# Designing a minibinder against flagellin N-methylase

How do you cover a greasy helical surface that has charged side chains scattered around it? That was the problem at this site on flagellin N-methylase from Bacillota, where aromatic and aliphatic residues lay beside lysine, arginine and aspartates.

Target sequence: MDHKYFQHSDLAKVYCEKCNGCGDCCHGMTDTIHLDPWDIYQLSSGLGKSFEELRAAGILALHEEEGMILPHLRMQDGENGACPLLSSDGRCSIHPFRPGLCRLFPLGRDYDADTRTFRYFIVDNGCDMPGKIKVRISKWLGIAELSEYEKYVSEWHYFCKDVKSFLASSDDTAFAQQLNLFILKVFFVTPYVIPEDGSSDFYSLFRMRLTQARTVL

Starting binder: QMSLEEQMEKFKEEKERKTKNLKKQIKETKDKITKELLEFALKLLKFFSKRKLRKFEKQIKEEEKQ

Structure prediction before any mutation:
């Protein structure tokens, strides 16, 4: 596949001046808007809700992905079901704390297993709006501390790959169930409590939990 | 090539090392959340280790019958 690849400092032709939040990307997504630990941290902080409260409110649901049980945005039922956080005027009610995939669209990430990093590319048929102009990818994403986020999202990506490989090579259903409960508890259910003195942040707390989780594998 | 017995002994040594390390971290950690997560990790490690050791023992017995 011959994609043009980008780094976050590059310009990409993804911005449409005529697109005033048309909402097409917020419909019909079924279970494909996956939520990672940073996404849950953002949603929890922005909405003042725990993981359990987000699930009870119908904002997220769980799905199985190659043996792992992971959360996704729970789209409303129906052929073109809307995101539960889309306001009545068609705008995203959580714009400042949107999940990473919602910020990334119409970009994708192409991971390199050797370097355990990725490059951006523009997804074919992602957005059909005409008259797109170039924008710096870092500005498009709007993620504070983007370099730390990029390291984080790669670490999570490869942790999930390692867990899926472990589960695929194992026939121990009882352990698989316990491992899934552990991962949900460690990364999603247990809140990330950021000290007020600035001695830690989400990324350092996540990385500590990641190290603990890898000890069990 | 390591025998099944040698593989099992290597696994026991690694499990013991991981267990000792987790127990040390639990003792030294002041943060309640971190301590609870470490205790969960230790429980899971013990659960996995017990089940894997039973698999080794069954495999060794199967080799002895052949």

All structures and binding effects here were model predictions, and experiments might disagree. Every edit was made in the 66-residue binder, whose second helix supplied most of the interface; residues numbered above 160 belong to the target. Each mutant was built on and compared with the reference, meaning the best design so far.

## 1. p.Thr34Asn and p.Phe40Ser

In binder helix 2, Thr34 rested against the target's Met208, while Phe40 lay over Phe182 and Lys185. The mutant was predicted to bind better and became the reference.

Asn34 still touched Met208. Ser40 stayed against Phe182 and hydrogen-bonded to Lys185, which also gained a salt bridge from Glu36, while Ile33 reached Val193. Polar partners may have suited the lysine better than a ring, though neither edit was tested alone.

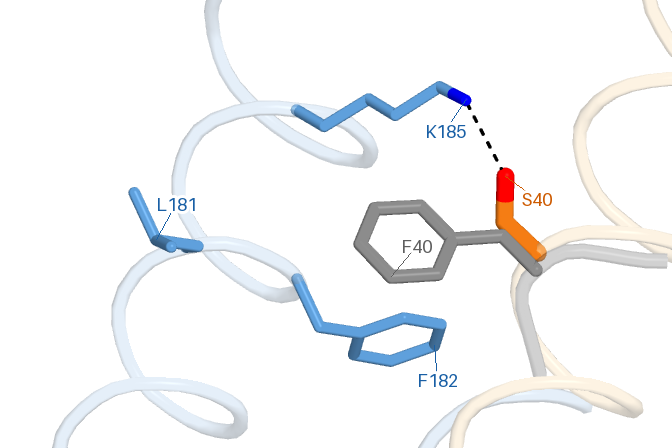
p.Phe40Ser near Phe182 and Lys185, with the old side chain gray, the new one orange and target residues blue. Throughout, dashed lines are the polar contacts of just the one model drawn; the discussion ignores those that don't recur across predictions.

## 2. p.Phe47Leu and p.Lys55His

Farther along helix 2, Phe47 touched Ala174, Phe175 and Gln178, and Lys55 formed a salt bridge with Asp171. This pair was computed to be unfavorable and was dropped.

Leu47 reached only Gln178, and His55 found no lasting partner. Both the smaller nonpolar surface and histidine's mostly neutral state could have contributed.

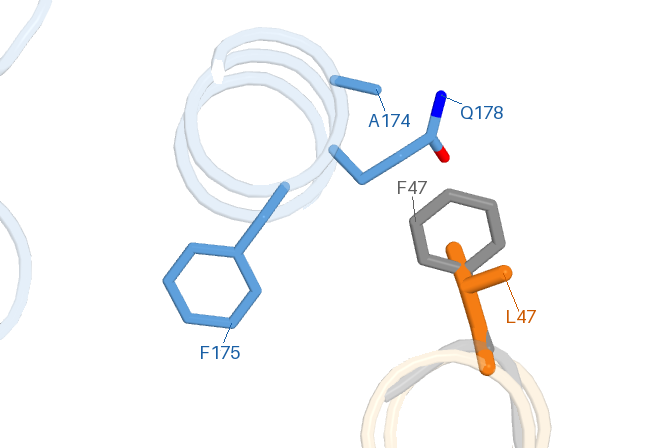
p.Phe47Leu beside target Ala174, Phe175 and Gln178.

## 3. p.Leu37Ser and p.Phe48Met

Leu37 nestled among Val186, Thr190 and Arg209, and Phe48, three turns along, met Phe175. Predicted binding was far worse, so the reference stood.

Ser37 traded that packing for a hydrogen bond to Gln212, while Met48 touched Phe175 and Leu217. The salt bridges from Glu36 and Lys55 disappeared too. A small hydroxyl probably could not repay the loss of leucine's buried surface.

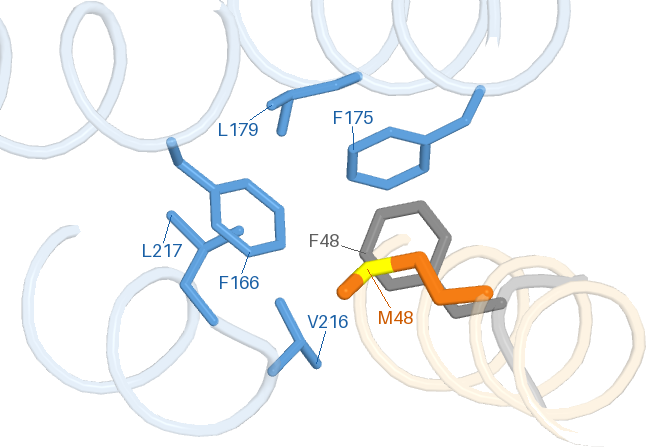
p.Phe48Met among target Phe166, Phe175 and Leu217.

## 4. p.Ile33Asp and p.Leu44Val

Ile33 leaned on Val193, and Leu44, in the middle of the binding face, contacted Gln178, Leu179, Phe182 and Val216. The combination was computed to be strongly unfavorable and was discarded.

The binder could not be placed reliably, leaving its new contacts unknown. Putting a carboxylate against valine may have been costly, and shortening residue 44 could have added to that.

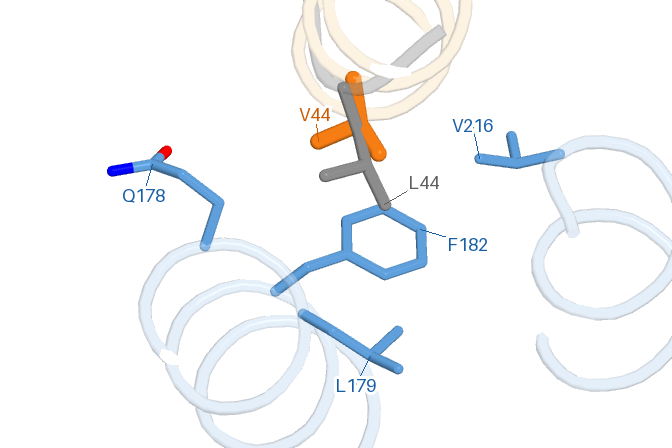
p.Leu44Val with target Gln178, Leu179, Phe182 and Val216.

## 5. p.Glu36Tyr and p.Leu44Thr

Glu36 paired with Lys185, while Leu44 occupied the largely nonpolar patch around Phe182. This mutant was predicted to bind far worse and was set aside.

No dependable binding geometry emerged. Tyrosine removed the charge facing the lysine and threonine brought a hydroxyl to a greasy spot, either of which might have hurt.

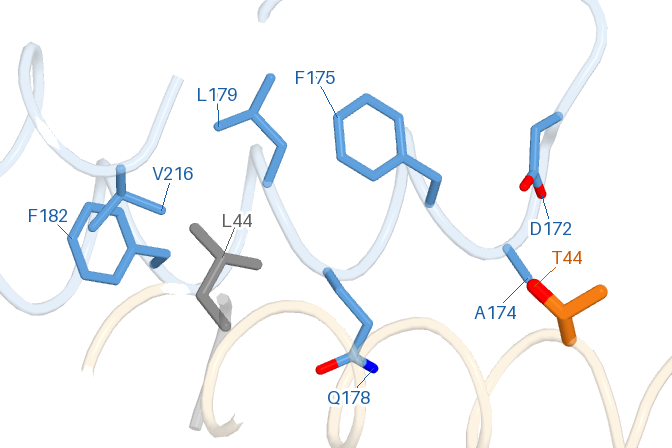
p.Leu44Thr overlaid on the reference pose, near target Leu179, Phe182 and Val216.

## 6. p.Glu36Trp and p.Leu37Trp

These neighbors had different jobs: Glu36 engaged Lys185, and Leu37 filled the space by Val186, Thr190 and Arg209. The double tryptophan was computed to be highly unfavorable, leaving the reference unchanged.

The complex was too uncertain to interpret. Crowding by two large indoles seemed plausible, on top of the lost negative charge.

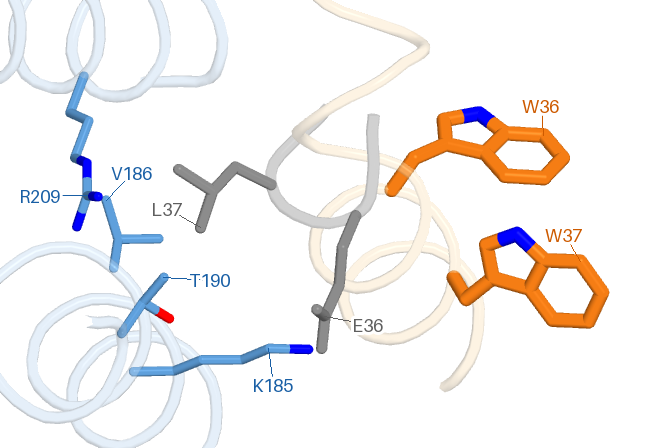
p.Glu36Trp and p.Leu37Trp superimposed on the reference pose, by target Lys185, Val186, Thr190 and Arg209.

## 7. p.Phe47Ile and p.Phe48Ser

Both binder rings touched Phe175, with Phe47 also covering Ala174 and Gln178. The mutant was predicted to bind worse and was not kept.

Ile47 held Phe175 and Gln178, and Ser48 and Arg51 also met Phe175. However, Leu44 lost Leu179 and Lys55 lost Asp171. Smaller side chains apparently seated this end of the helix less well.

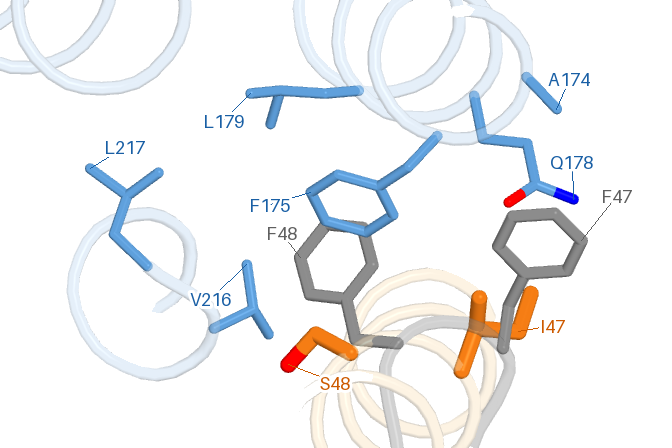
p.Phe47Ile and p.Phe48Ser around target Ala174, Phe175 and Gln178.

## 8. p.Gln25Lys and p.Leu45Gln

Gln25 in helix 1 hydrogen-bonded to Gln212, and Leu45 in helix 2 only grazed Val216. Binding was predicted to be far worse, and neither edit was retained.

With no trustworthy placement, contacts could not explain so large a drop. Leu45 may have helped hold the binder's own helices together, a job less suited to glutamine.

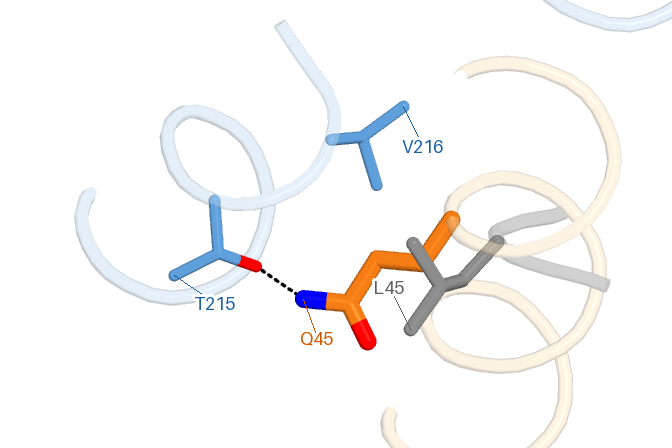
p.Leu45Gln near target Thr215 and Val216.

## 9. p.Leu38Arg and p.Ser40Asn

Leu38 lay against Gln212, while Ser40 touched Phe182 and hydrogen-bonded to Lys185. These edits were computed to be very unfavorable and went no further.

The binding mode was unresolved. Arginine might have placed a bulky charge where there was little water, or asparagine might have fitted poorly in serine's space.

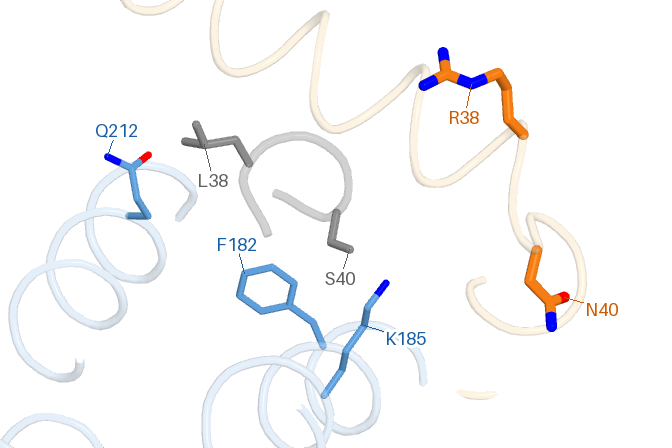
p.Leu38Arg and p.Ser40Asn mapped onto the reference pose, with target Phe182, Lys185 and Gln212.

## 10. p.Leu37Glu and p.Phe48Tyr

Leu37 sat against Val186, Thr190 and Arg209, and Phe48 against Phe175. The mutant was predicted to bind far worse, so the reference held.

Glu37 formed a salt bridge with Arg209 but left Val186 and Thr190, while Tyr48 touched Phe166 as well as Phe175. Ile33 lost Val193, and Ser40 lost its hydrogen bond. The losses clustered around position 37, suggesting that an ion pair was a poor substitute for nonpolar packing there.

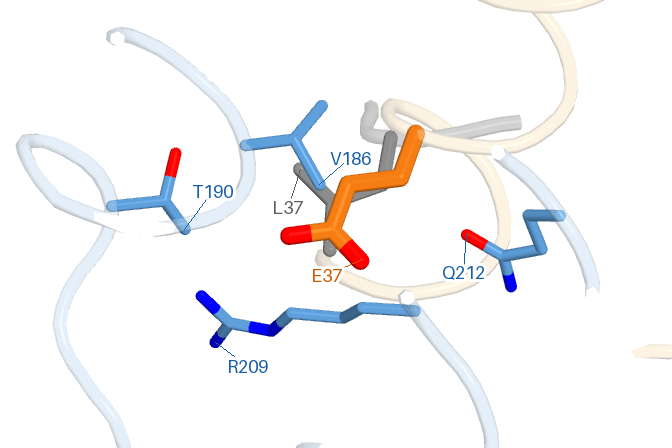
p.Leu37Glu among target Val186, Thr190 and Arg209.

## 11. p.Glu36Asp and p.Phe48Tyr

Glu36 lay along Lys185 and paired with its charge, and Phe48 contacted Phe175. This combination was computed to be strongly favorable and became the reference.

Asp36 preserved the salt bridge with a shorter side chain, and Tyr48 spanned Phe166 and Phe175. Broader aromatic contact, a less flexible acid, or both could have helped. Tyr48's presence here also pointed to Glu37 as the likely problem in mutant 10.

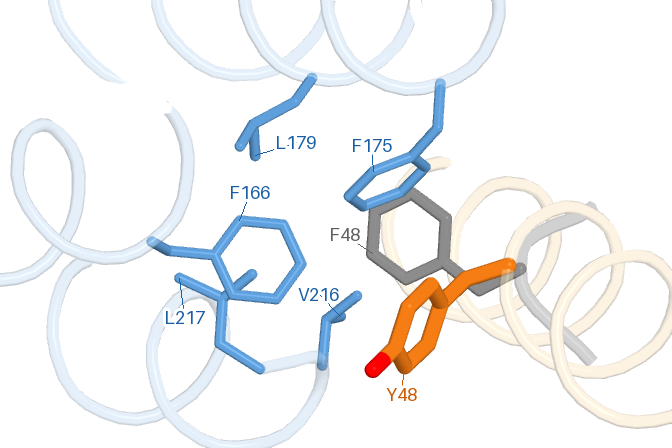
p.Phe48Tyr beside target Phe166 and Phe175.

## 12. p.Leu37Gln and p.Ser40Asp

Leu37 still covered Val186, Thr190 and Arg209, while Ser40 met Phe182 and hydrogen-bonded to Lys185. Predicted binding was worse, and both edits were dropped.

Gln37 kept Val186 and Arg209 but lost Thr190, and Ile33 left Val193. Asp40 gained a salt bridge to Lys185 as Asp36 lost its own, so the acids may simply have competed for the lysine.

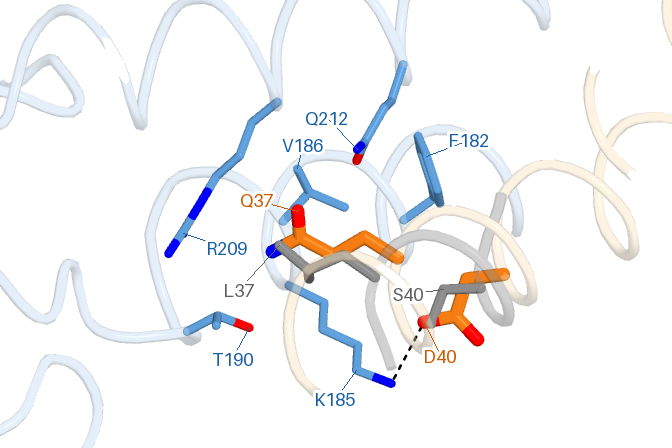
p.Leu37Gln and p.Ser40Asp with target Phe182, Lys185, Val186 and Arg209.

## 13. p.Leu37Tyr and p.Leu44Trp

Leu37 occupied the Val186 patch, and Leu44 touched Phe175, Gln178, Leu179, Phe182 and Val216. Enlarging both was computed to be severely unfavorable, so the leucines stayed.

No convincing arrangement of the complex was found. The rings were perhaps too large to let the helix lie close to the target.

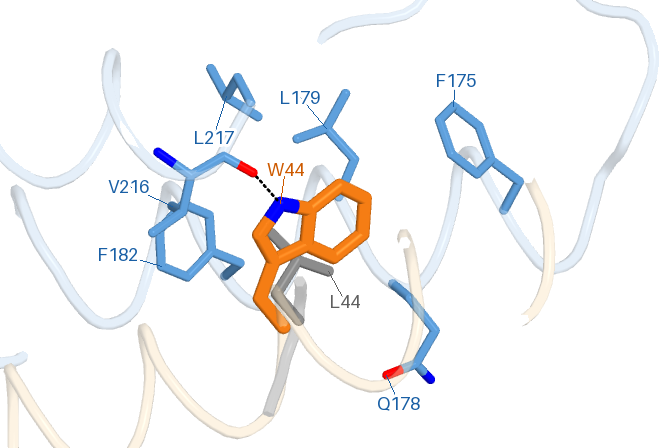
p.Leu44Trp amid target Phe175, Leu179, Phe182 and Val216.

## 14. p.Leu44Val and p.Lys55Arg

Leu44 reached across the patch from Phe175 to Val216, and Lys55 paired with Asp171. The mutant was predicted to bind about as well as the reference, which was retained.

Val44 touched only Phe182 and Val216, while Arg55 maintained the salt bridge. A smaller aliphatic residue thus seemed tolerable, unless arginine masked a cost. This cast suspicion on Asp33 in mutant 4, although the backgrounds differed.

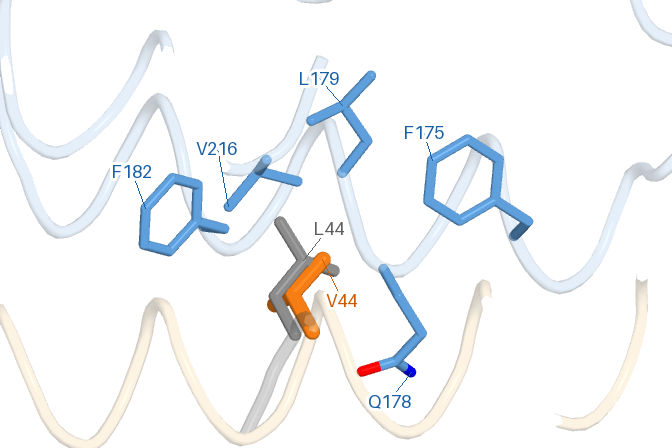
p.Leu44Val near target Phe175, Phe182 and Val216.

## 15. p.Asp36Glu and p.Leu37Gln

Asp36 bridged to Lys185, next to Leu37's seat on Val186, Thr190 and Arg209. Far worse binding was predicted, and the mutant was discarded.

Glu36 had no persistent partner and Gln37 retained only Arg209. The Ile33 contact and Ser40 hydrogen bond also vanished. Since glutamate had paired with Lys185 in earlier designs, losing leucine probably unsettled this whole stretch.

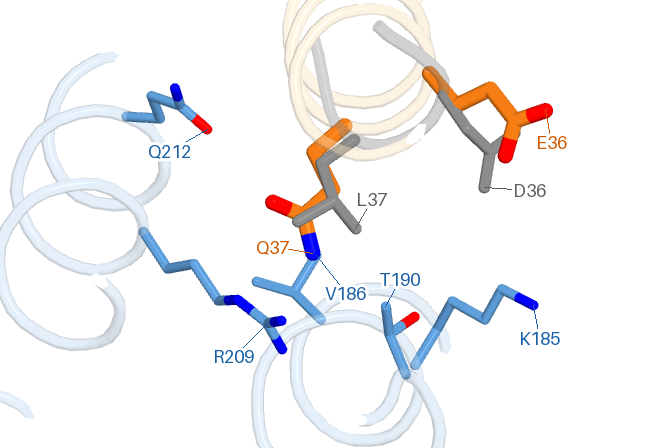
p.Asp36Glu and p.Leu37Gln by target Lys185, Val186, Thr190 and Arg209.

## 16. p.Asp36Tyr and p.Leu38Ser

Asp36 supplied the charge opposite Lys185, and Leu38 rested on Gln212. Replacing them was computed to be strongly unfavorable, so neither edit carried forward.

The binder's position was uncertain. Every mutant with an aromatic residue at 36 had fared badly, consistent with a need for the acid, but each also replaced a leucine.

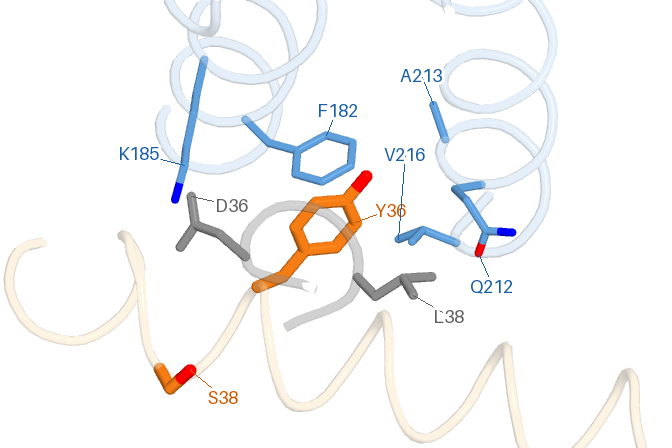
p.Asp36Tyr and p.Leu38Ser placed on the reference pose, near target Lys185 and Gln212.

## 17. p.Leu22Phe and p.Phe47Tyr

Leu22 in helix 1 had no consistent target contact in the reference, while Phe47 touched Ala174, Phe175 and Gln178. The mutant was predicted to bind better, and both edits were kept.

Phe22 reached Thr215 and Val216, and Leu45 settled against Val216. Tyr47 retained Phe175 and Gln178 but not Ala174. Added packing around Val216 was a plausible cause, though the edits' effects could not be separated.

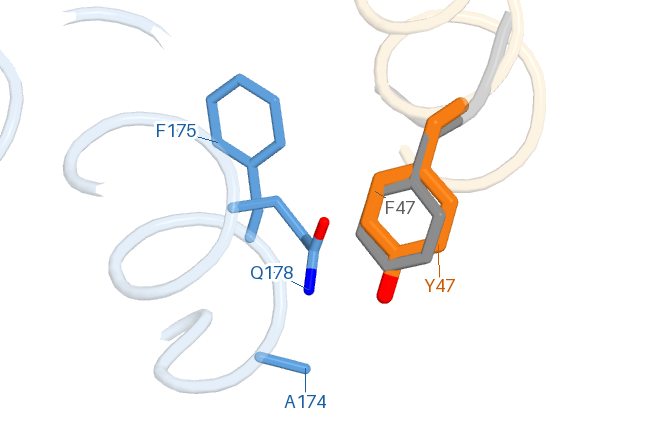
p.Phe47Tyr alongside target Ala174, Phe175 and Gln178.

## What the predictions favored

Mutant 17 was the best design overall, with a confidently modelled interface and far better predicted binding than the start. It carried p.Leu22Phe, p.Thr34Asn, p.Glu36Asp, p.Phe40Ser, p.Phe47Tyr and p.Phe48Tyr.

Final binder: QMSLEEQMEKFKEEKERKTKNFKKQIKETKDKINKDLLESALKLLKYYSKRKLRKFEKQIKEEEKQ

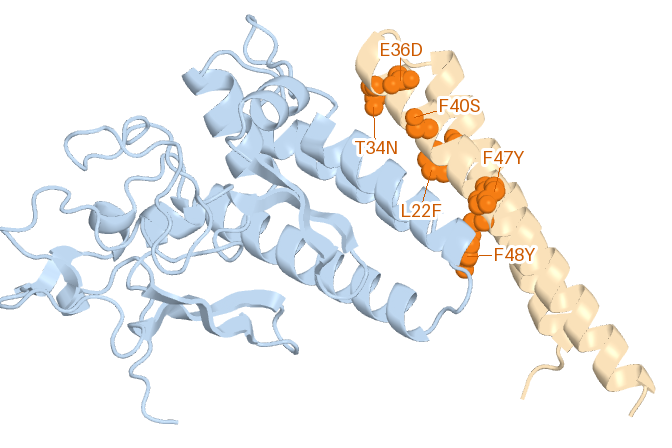
The final complex, with the target pale blue, the binder pale orange and side chains that differ from the start as orange spheres.

The predictions favored medium-sized aliphatic residues along the center of helix 2: leucine at 37 against Val186, Thr190 and Arg209, and leucine, or possibly valine, at 44 against Phe182 and Val216. Ile33, Leu38 and Leu45 extended that surface. Aromatic rings were preferred at 47 and 48 around Phe175, and the best design brought another from position 22 to Thr215 and Val216.

Around this core, the favored designs matched the target's polar groups, with Asp36 and Ser40 at Lys185, Asn34 at Gln212, and positive residues at 51 and 55 facing Asp172 and Asp171.

Because edits came in pairs, the warnings remained inferences. The predictions argued against polar or bulky residues at 37, threonine or tryptophan at 44, aromatics at 36, removing the rings at 47 and 48, and polar replacements at 33, 38 or 45. New hydrogen bonds and salt bridges never rescued a mutant that had given up Leu37.